Researcher: The target is an AraC effector-binding domain-containing protein from Actinomycetota, possibly just one domain of it. The site combines a helical stretch with nearby strands and loops, and the binder is a nanobody.

The target sequence is: MQDYEVHEESRIAQVTAVVRSTLAVEEIGPWLKKSYGDIDRVLSERQAGPTGPPFARYRMLGGGRFEIEAGFPTTSPIDPVGDVGPSELPGGQVAVTVHVGPYDAMEPAYKALETWVNEHGGKVGDPWEVYFSDPSTDPAGWRTEIVQPFRPAEPELPAGDGR

The starting nanobody is: QVQLVESGGGVVQTGDSLMLSCTVSGHISKNGALGWFRQTPRKQREFVAAILVSDGSTIYGNSVKGRFTVSRDNAKNMVYLRMNSLKPEDTAVYFCAVDPWVLYDSTIVKNYLYWGQGTQVTVSS

Backbone model:
């Protein structure tokens, strides 16, 4: 069983280029491959290449279905082309953990994030996954960063004269 | 949109060499893979070879290692499969395929989204 270390980060809002869909879980993999290929083409044609790895932001709808926003960070907003358009990942405090290996084994990572976030505040907004796959390396070692925005709890101050 | 057209198939004799070509039209991501697969009438499509766009690394199926070489001409957007020491067992329809963005194992047929129509290779005794 993989252990998940959770840490907090402060992030700046990140402009992105994305496509969106509503999908069942089994449809996600092929759709991501197509989506990243399409967005990569658009960014290449505009010489607006991504500033980082691909990501997917997920909102669970129930019944095994998700709203998904998939894309790449960019330096500035792009003009829309077909289904590809500008978006933004929120800034602020996030809880982060890293999963190594198969994507179908990430439920414990999400549980670790949820536990950590409940101990340090509360969730705000939808989580996203960042994919650090390298086709030239062993897929078993591929890393997925999982990011959960949260609102930190106000620190408890020591009793006494906090003036 | 990615389109693929294979060519170079034909009838050859055991021990011969043959080179297949695949013309790829459209954008190929730096994180993509180009693969060759083959199929006989009674079997599932078998992985033959793949080349990664990012660094030109190659992967070969066990049945073809040492005999086949996959290569790419980036300027012409062409993928090649050089097949040496051909055997009757190599008789199949050969398909070129593209994985537009590698997220999973590049040796697995279901991870390739775009396919050519195939070219027949027949190896006689």
């Amino acid at each position: 069983m993989q252990d998940y270390e959770v840490h907090e980060e402060s992030r700046i809002a990140q402009v992105t280029a994305v496509v969106r869909s509503t999908l069942a879980v089994e449809e996600i993999g092929p759709w991501l491959k197509k989506s990243y290929g399409d967005i990569d083409r658009v960014l290449s044609e505009r010489q607006a290449g991504p500033t980082g790895p691909p990501f997917a932001r997920y909102r669970m709808l129930g019944g095994g279905r998700f709203e998904i926003e998939a894309g790449f960070p960019t330096t500035s907003p792009i003009d829309p082309v077909g289904d590809v358009g500008p978006s933004e990942l929120p800034g602020g405090q996030v809880a982060v953990t890293v999963h190594v290996g198969p994507y179908d084994a990430m439920e414990p990572a999400y549980k670790a994030l949820e536990t950590w976030v409940n101990e340090h505040g509360g969730k705000v907004g939808d989580p996203w996954e960042v994919y650090f796959s390298d086709p030239s390396t062993d897929p078993a070692g591929w890393r997925t960063e999982i990011v959960q925005p949260f609102r930190p709890a106000e620190p408890e101050l020591p009793a006494g004269d906090g003036r | 949109q990615v389109q693929l057209v294979e060519s170079g198939g034909g009838v050859v004799q055991t021990g011969d060499s043959l080179m297949l070509s695949c013309t790829v039209s459209g954008h190929i991501s730096k994180n993509g893979a180009l693969g060759w697969f083959r199929q006989t009438p009674r079997k599932q499509r078998e992985f033959v070879a793949a080349i990664l766009v990012s660094d030109g690394s190659t992967i070969y199926g066990n049945s073809v290692k040492g005999r086949f070489t996959v290569s790419r001409d980036n300027a012409k957007n062409m993928v090649y499969l050089r097949m040496n020491s051909l055997k009757p067992e190599d008789t199949a329809v050969y398909f070129c395929a593209v994985d537009p963005w590698v997220l999973y194992d590049s040796t697995i047929v279901k991870n390739y989204l775009y396919w050519g129509q195939g070219t027949q290779v027949t190896v006689s005794s």

How do they meet?

Modeller: Every structure here, and every gain, loss or lack of change, is a computed estimate rather than a measurement. Numbering runs sequentially along each chain, without an antibody scheme. The binder's CDR1 lies by target D40 and R41, CDR2 by the target loop carrying P135, and CDR3 around the target's helical K33.

Researcher: With that design as the reference, what does K to R at position 30 do?

Modeller: K30, in CDR1, only grazes target D40. The substitution is predicted to strengthen binding, so this mutant becomes the reference. R30 forms a salt bridge and a backbone hydrogen bond with target D40, rests against target P50 and hydrogen-bonds to target S44. Binder L103 also gains contact with target Y131. Arginine's broad guanidinium group probably engages more partners than lysine's amine can.

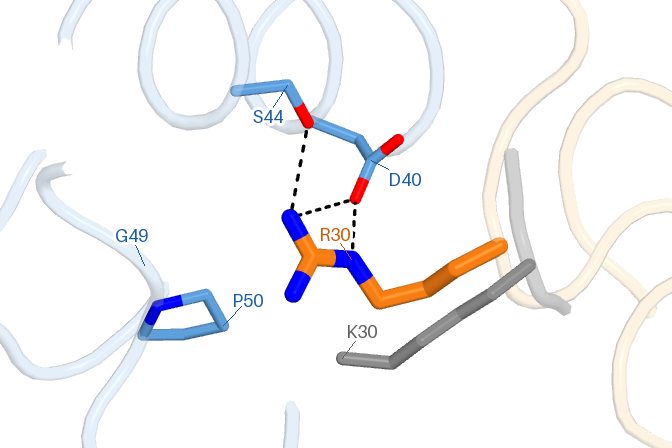
K to R at position 30, with the old side chain gray, the new one orange and target D40, S44, G49 and P50 blue. These views use one predicted model apiece and draw its polar contacts as dashes; a bond that most other predictions lack is treated as absent in the text.

Researcher: What about L to I at position 103?

Modeller: Binder L103, in CDR3, touches target L32, K33, Y36 and Y131, and makes a backbone hydrogen bond to the target's own Y103. Predicted affinity falls sharply. Isoleucine touches target L32, K33 and Y103, but loses Y36, Y131 and the hydrogen bond. Branching closer to the backbone seems to fit this surface poorly.

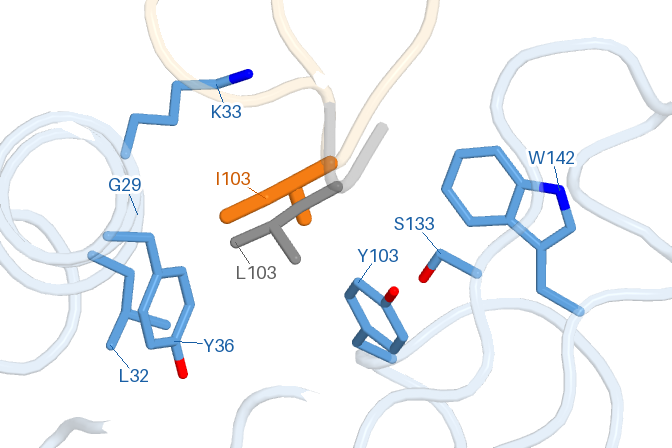
L to I at position 103, with target L32, K33, Y36 and Y103.

Researcher: And V to H at position 102?

Modeller: V102, in CDR3, sits against target P135. The mutant scores far below the reference. It has no reliable pose, so I can only suggest that a larger, more polar ring is hard to accommodate there.

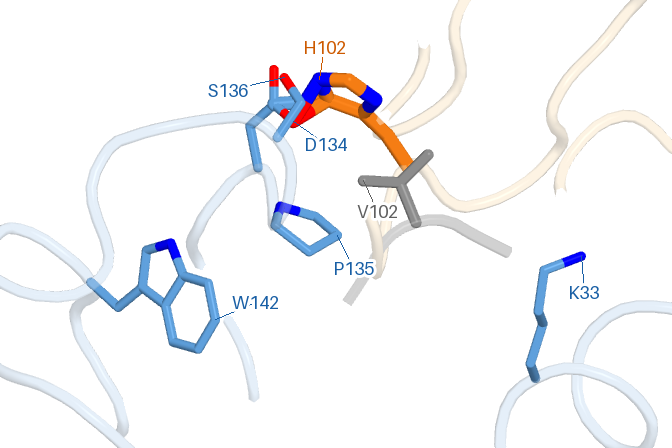
V to H at position 102, near target K33, P135 and W142.

Researcher: How does H to S at position 27 fare?

Modeller: In CDR1, H27 hydrogen-bonds to target D40 and leans on target R41. The modelled interaction gets much weaker. Serine hardly reaches R41, and binder R30 loses its backbone hydrogen bond to D40. Serine is probably too short to brace this loop against the helix.

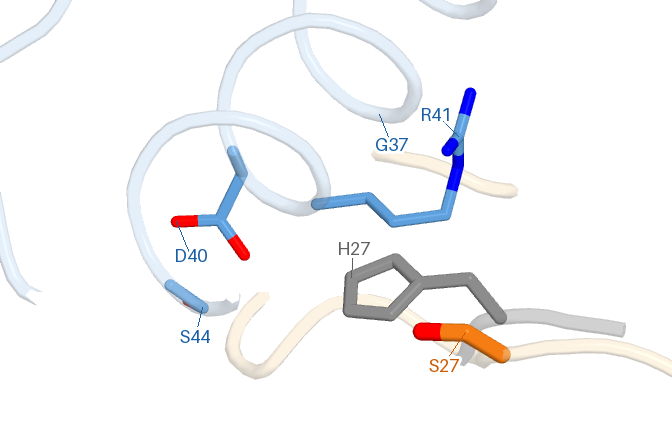
H to S at position 27, facing target G37, D40, R41 and S44.

Researcher: What happens with S to D at position 29?

Modeller: S29, also in CDR1, lies against target D40. This mutant is expected to be a much weaker binder. Its placement is uncertain, but repulsion between neighbouring carboxylates is a plausible cause.

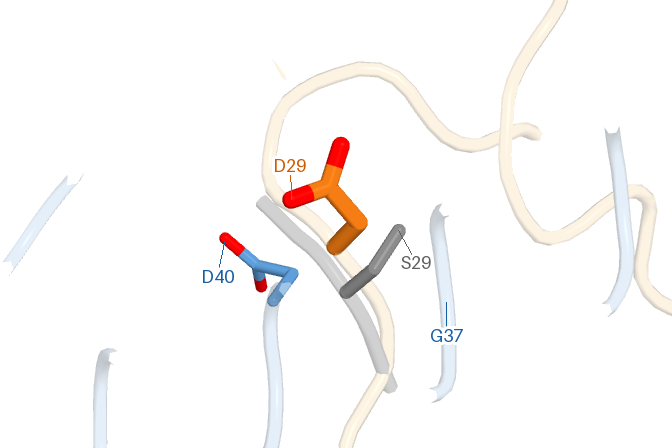
S to D at position 29, beside target G37 and D40.

Researcher: What of V to M at position 102?

Modeller: The reference still has valine against target P135. With methionine, predicted affinity falls steeply, and no dependable pose emerges. Since nonpolar methionine and polar histidine fare alike, size or shape may matter more here than polarity.

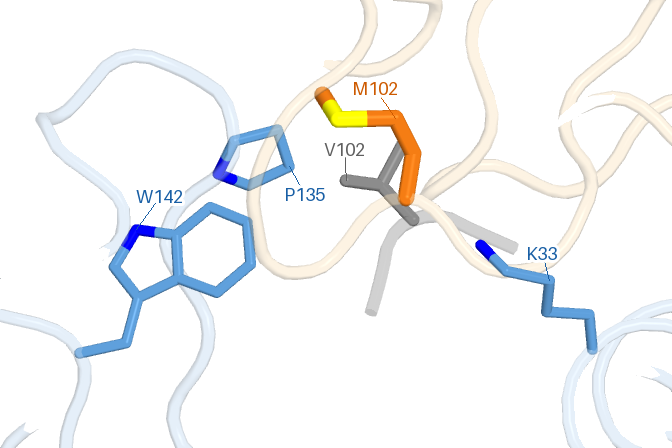
V to M at position 102, overlaid on the earlier design's pose with target K33, P135 and W142.

Researcher: And Y to G at position 104?

Modeller: Y104, in CDR3, contacts target K33 and Y103. The mutant scores above the reference and replaces it, carrying R30 and G104 forward. Glycine only brushes target K33 and W142, and binder L103 loses target Y131, so the contacts do not explain the gain. Perhaps glycine relieves crowding or backbone strain.

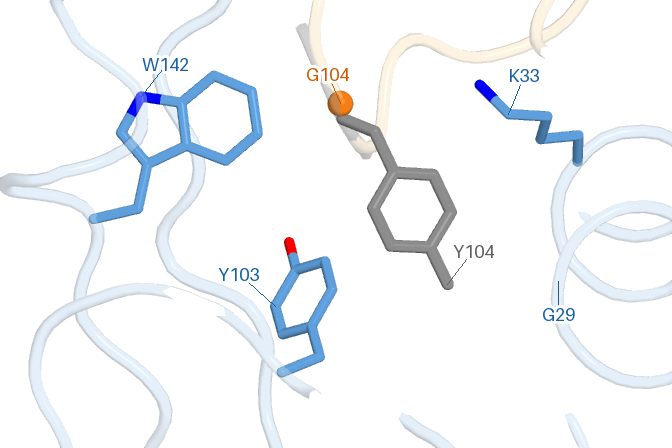
Y to G at position 104, with target K33, Y103 and W142.

Researcher: What does D to G at position 55 change?

Modeller: D55, in CDR2, has only a marginal contact with target S136. Predicted affinity is essentially unchanged, and the reference keeps aspartate. Glycine finds no lasting partner, while binder H27 loses its packing against target D40 and its hydrogen bond to the backbone of target R41. Position 55 appears to contribute little.

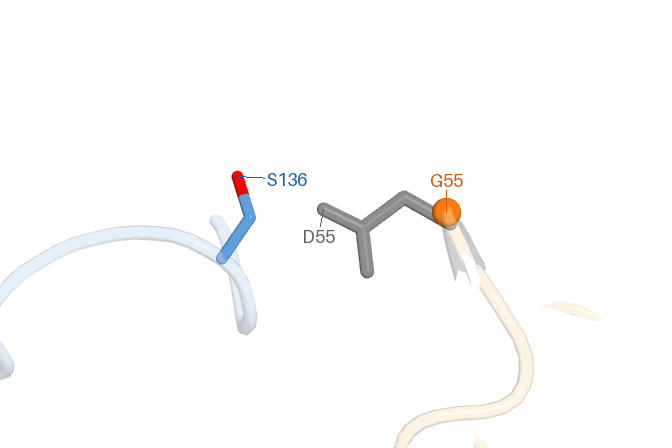
D to G at position 55, near target S136.

Researcher: How about I to P at position 108?

Modeller: I108 is in CDR3 and has no persistent contact with the target. The modelled interaction gets stronger, so P108 joins R30 and G104 in the reference. Proline also stays off the target, but other binder residues adjust. L103 regains target Y131, G104 makes a backbone hydrogen bond to target Y103, and D105 meets target W142. Meanwhile, binder N31 loses target P135, and L103 loses target K33. Proline restricts the backbone, so it may help indirectly by shaping the loop.

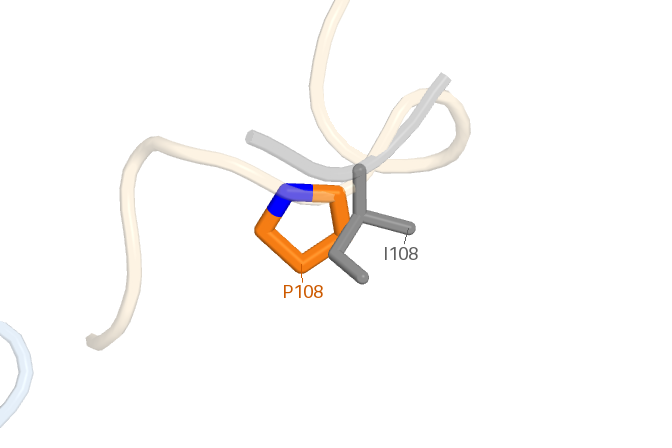
I to P at position 108, with no target residue near enough to draw.

Researcher: And D to K at position 105?

Modeller: D105, in CDR3, now rests on target W142. The substitution is predicted to weaken binding. Lysine touches target P139 instead. Binder N31 recovers target P135, and binder L103 trades packing against target Y103 and Y131 for target K33. The backbone hydrogen bond to target Y103 passes from binder G104 to L103. The longer, positive side chain seems to undo much of the arrangement that comes with P108.

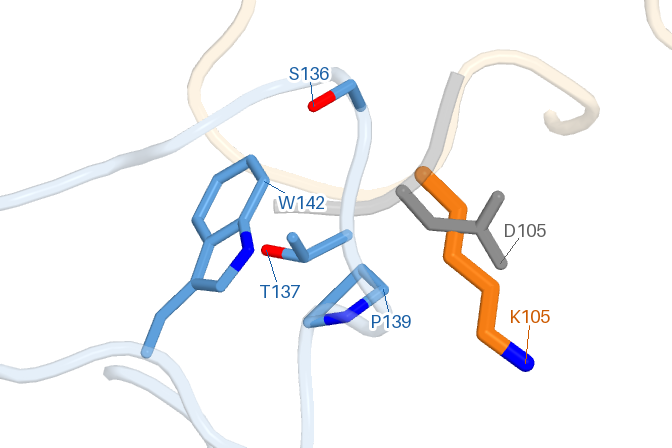
D to K at position 105, with target S136, T137, P139 and W142.

Researcher: What follows from W to E at position 101?

Modeller: W101, in CDR3, contacts target K33, Y36, D40, P54 and F72, with a backbone hydrogen bond to K33. The mutant scores far below the reference and cannot be placed with confidence. Glutamate presumably cannot cover that largely nonpolar patch, and it would bring negative charge near D40.

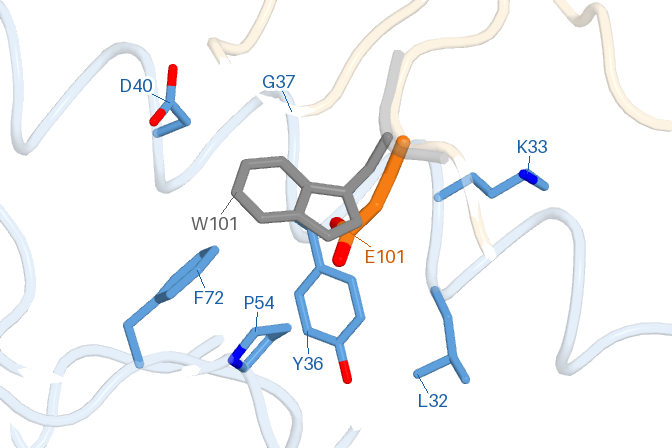
W to E at position 101, overlaid on the earlier design's pose with target K33, Y36, D40, P54 and F72.

Researcher: What about P to D at position 100?

Modeller: P100, in CDR3, presses against target K33. Predicted affinity falls a long way. Aspartate makes only glancing contact with target K33, K34 and G37. Any attraction to those lysines apparently fails to replace proline's packing and rigidity. Binder L113 also loses target P30.

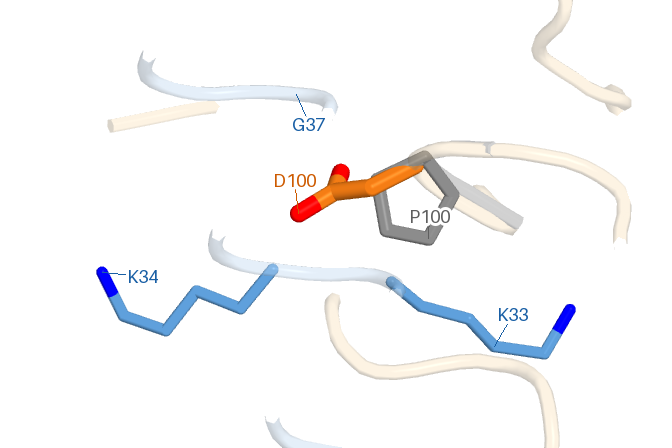
P to D at position 100, beside target K33, K34 and G37.

Researcher: How does H to F at position 27 compare?

Modeller: In this reference, binder H27 touches target D40 and R41, hydrogen-bonding to the former and to the backbone of the latter. The mutant is expected to be a weaker binder. Phenylalanine lies against target D40, R41 and S44 but makes neither bond. Binder S29 gains a hydrogen bond to D40, and binder L103 regains target K33. However, binder R30 loses its packing and backbone bond with D40, plus its bond to S44. Given serine's larger predicted loss, a ring may do part of the job and histidine's polar nitrogens the rest.

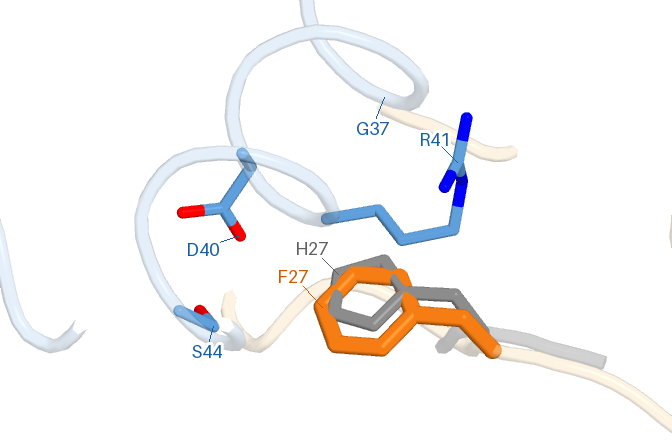
H to F at position 27, facing target G37, D40, R41 and S44.

Researcher: And Y to N at position 114?

Modeller: Y114, in CDR3, just skims target K34. The modelled interaction gets weaker. Asparagine has no stable target contact, but so small a difference hardly explains the result. The tyrosine might support the loop's base.

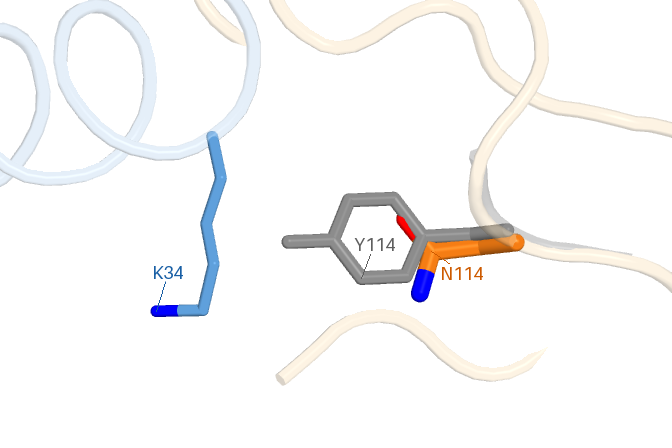
Y to N at position 114, near target K34.

Researcher: What does D to Y at position 99 do?

Modeller: D99, in CDR3, lies against target K33 and forms a salt bridge with it. The substitution is predicted to weaken binding greatly. No trustworthy pose is available, though lost charge pairing and added bulk are both likely causes.

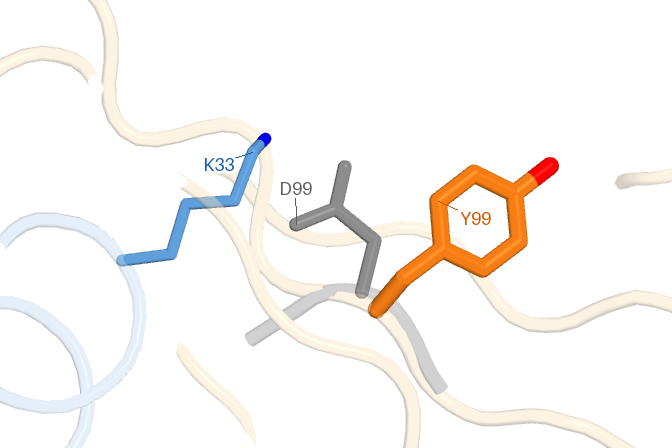
D to Y at position 99, overlaid on the earlier design's pose with target K33.

Researcher: Which design comes out best overall?

Modeller: It combines K to R at position 30, Y to G at position 104 and I to P at position 108. It scores far above the start, and its interface is predicted with confidence.

Its sequence is: QVQLVESGGGVVQTGDSLMLSCTVSGHISRNGALGWFRQTPRKQREFVAAILVSDGSTIYGNSVKGRFTVSRDNAKNMVYLRMNSLKPEDTAVYFCAVDPWVLGDSTPVKNYLYWGQGTQVTVSS

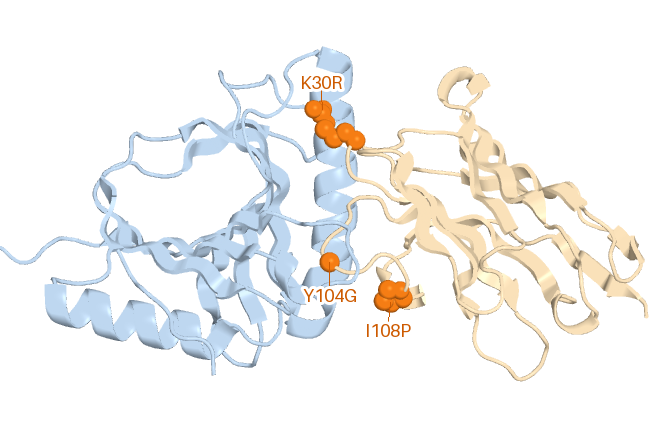
The whole final complex, with the target pale blue, the binder pale orange and side chains that differ from the start as orange spheres.

Researcher: So what does this target want from a binder?

Modeller: The predictions favor polar partners around target D40: a hydrogen-bonding histidine at binder position 27, a small neutral residue at 29 and arginine at 30. Around target K33 and the nearby nonpolar surface, they favor an acidic residue at binder position 99, proline at 100, a large aromatic at 101 and leucine at 103, with compact valine at 102. Further along CDR3, they prefer glycine at 104, aspartate at 105, proline at 108 and tyrosine at 114, probably in part for loop shape.

They argue against acidic side chains at binder positions 29, 100 and 101, larger ones at 102, lysine at 105, and giving up the hydrogen bonds at 27 or the salt bridge at 99. Even isoleucine at 103 is strongly disfavored, which suggests that this surface needs a matching shape as well as matching chemistry.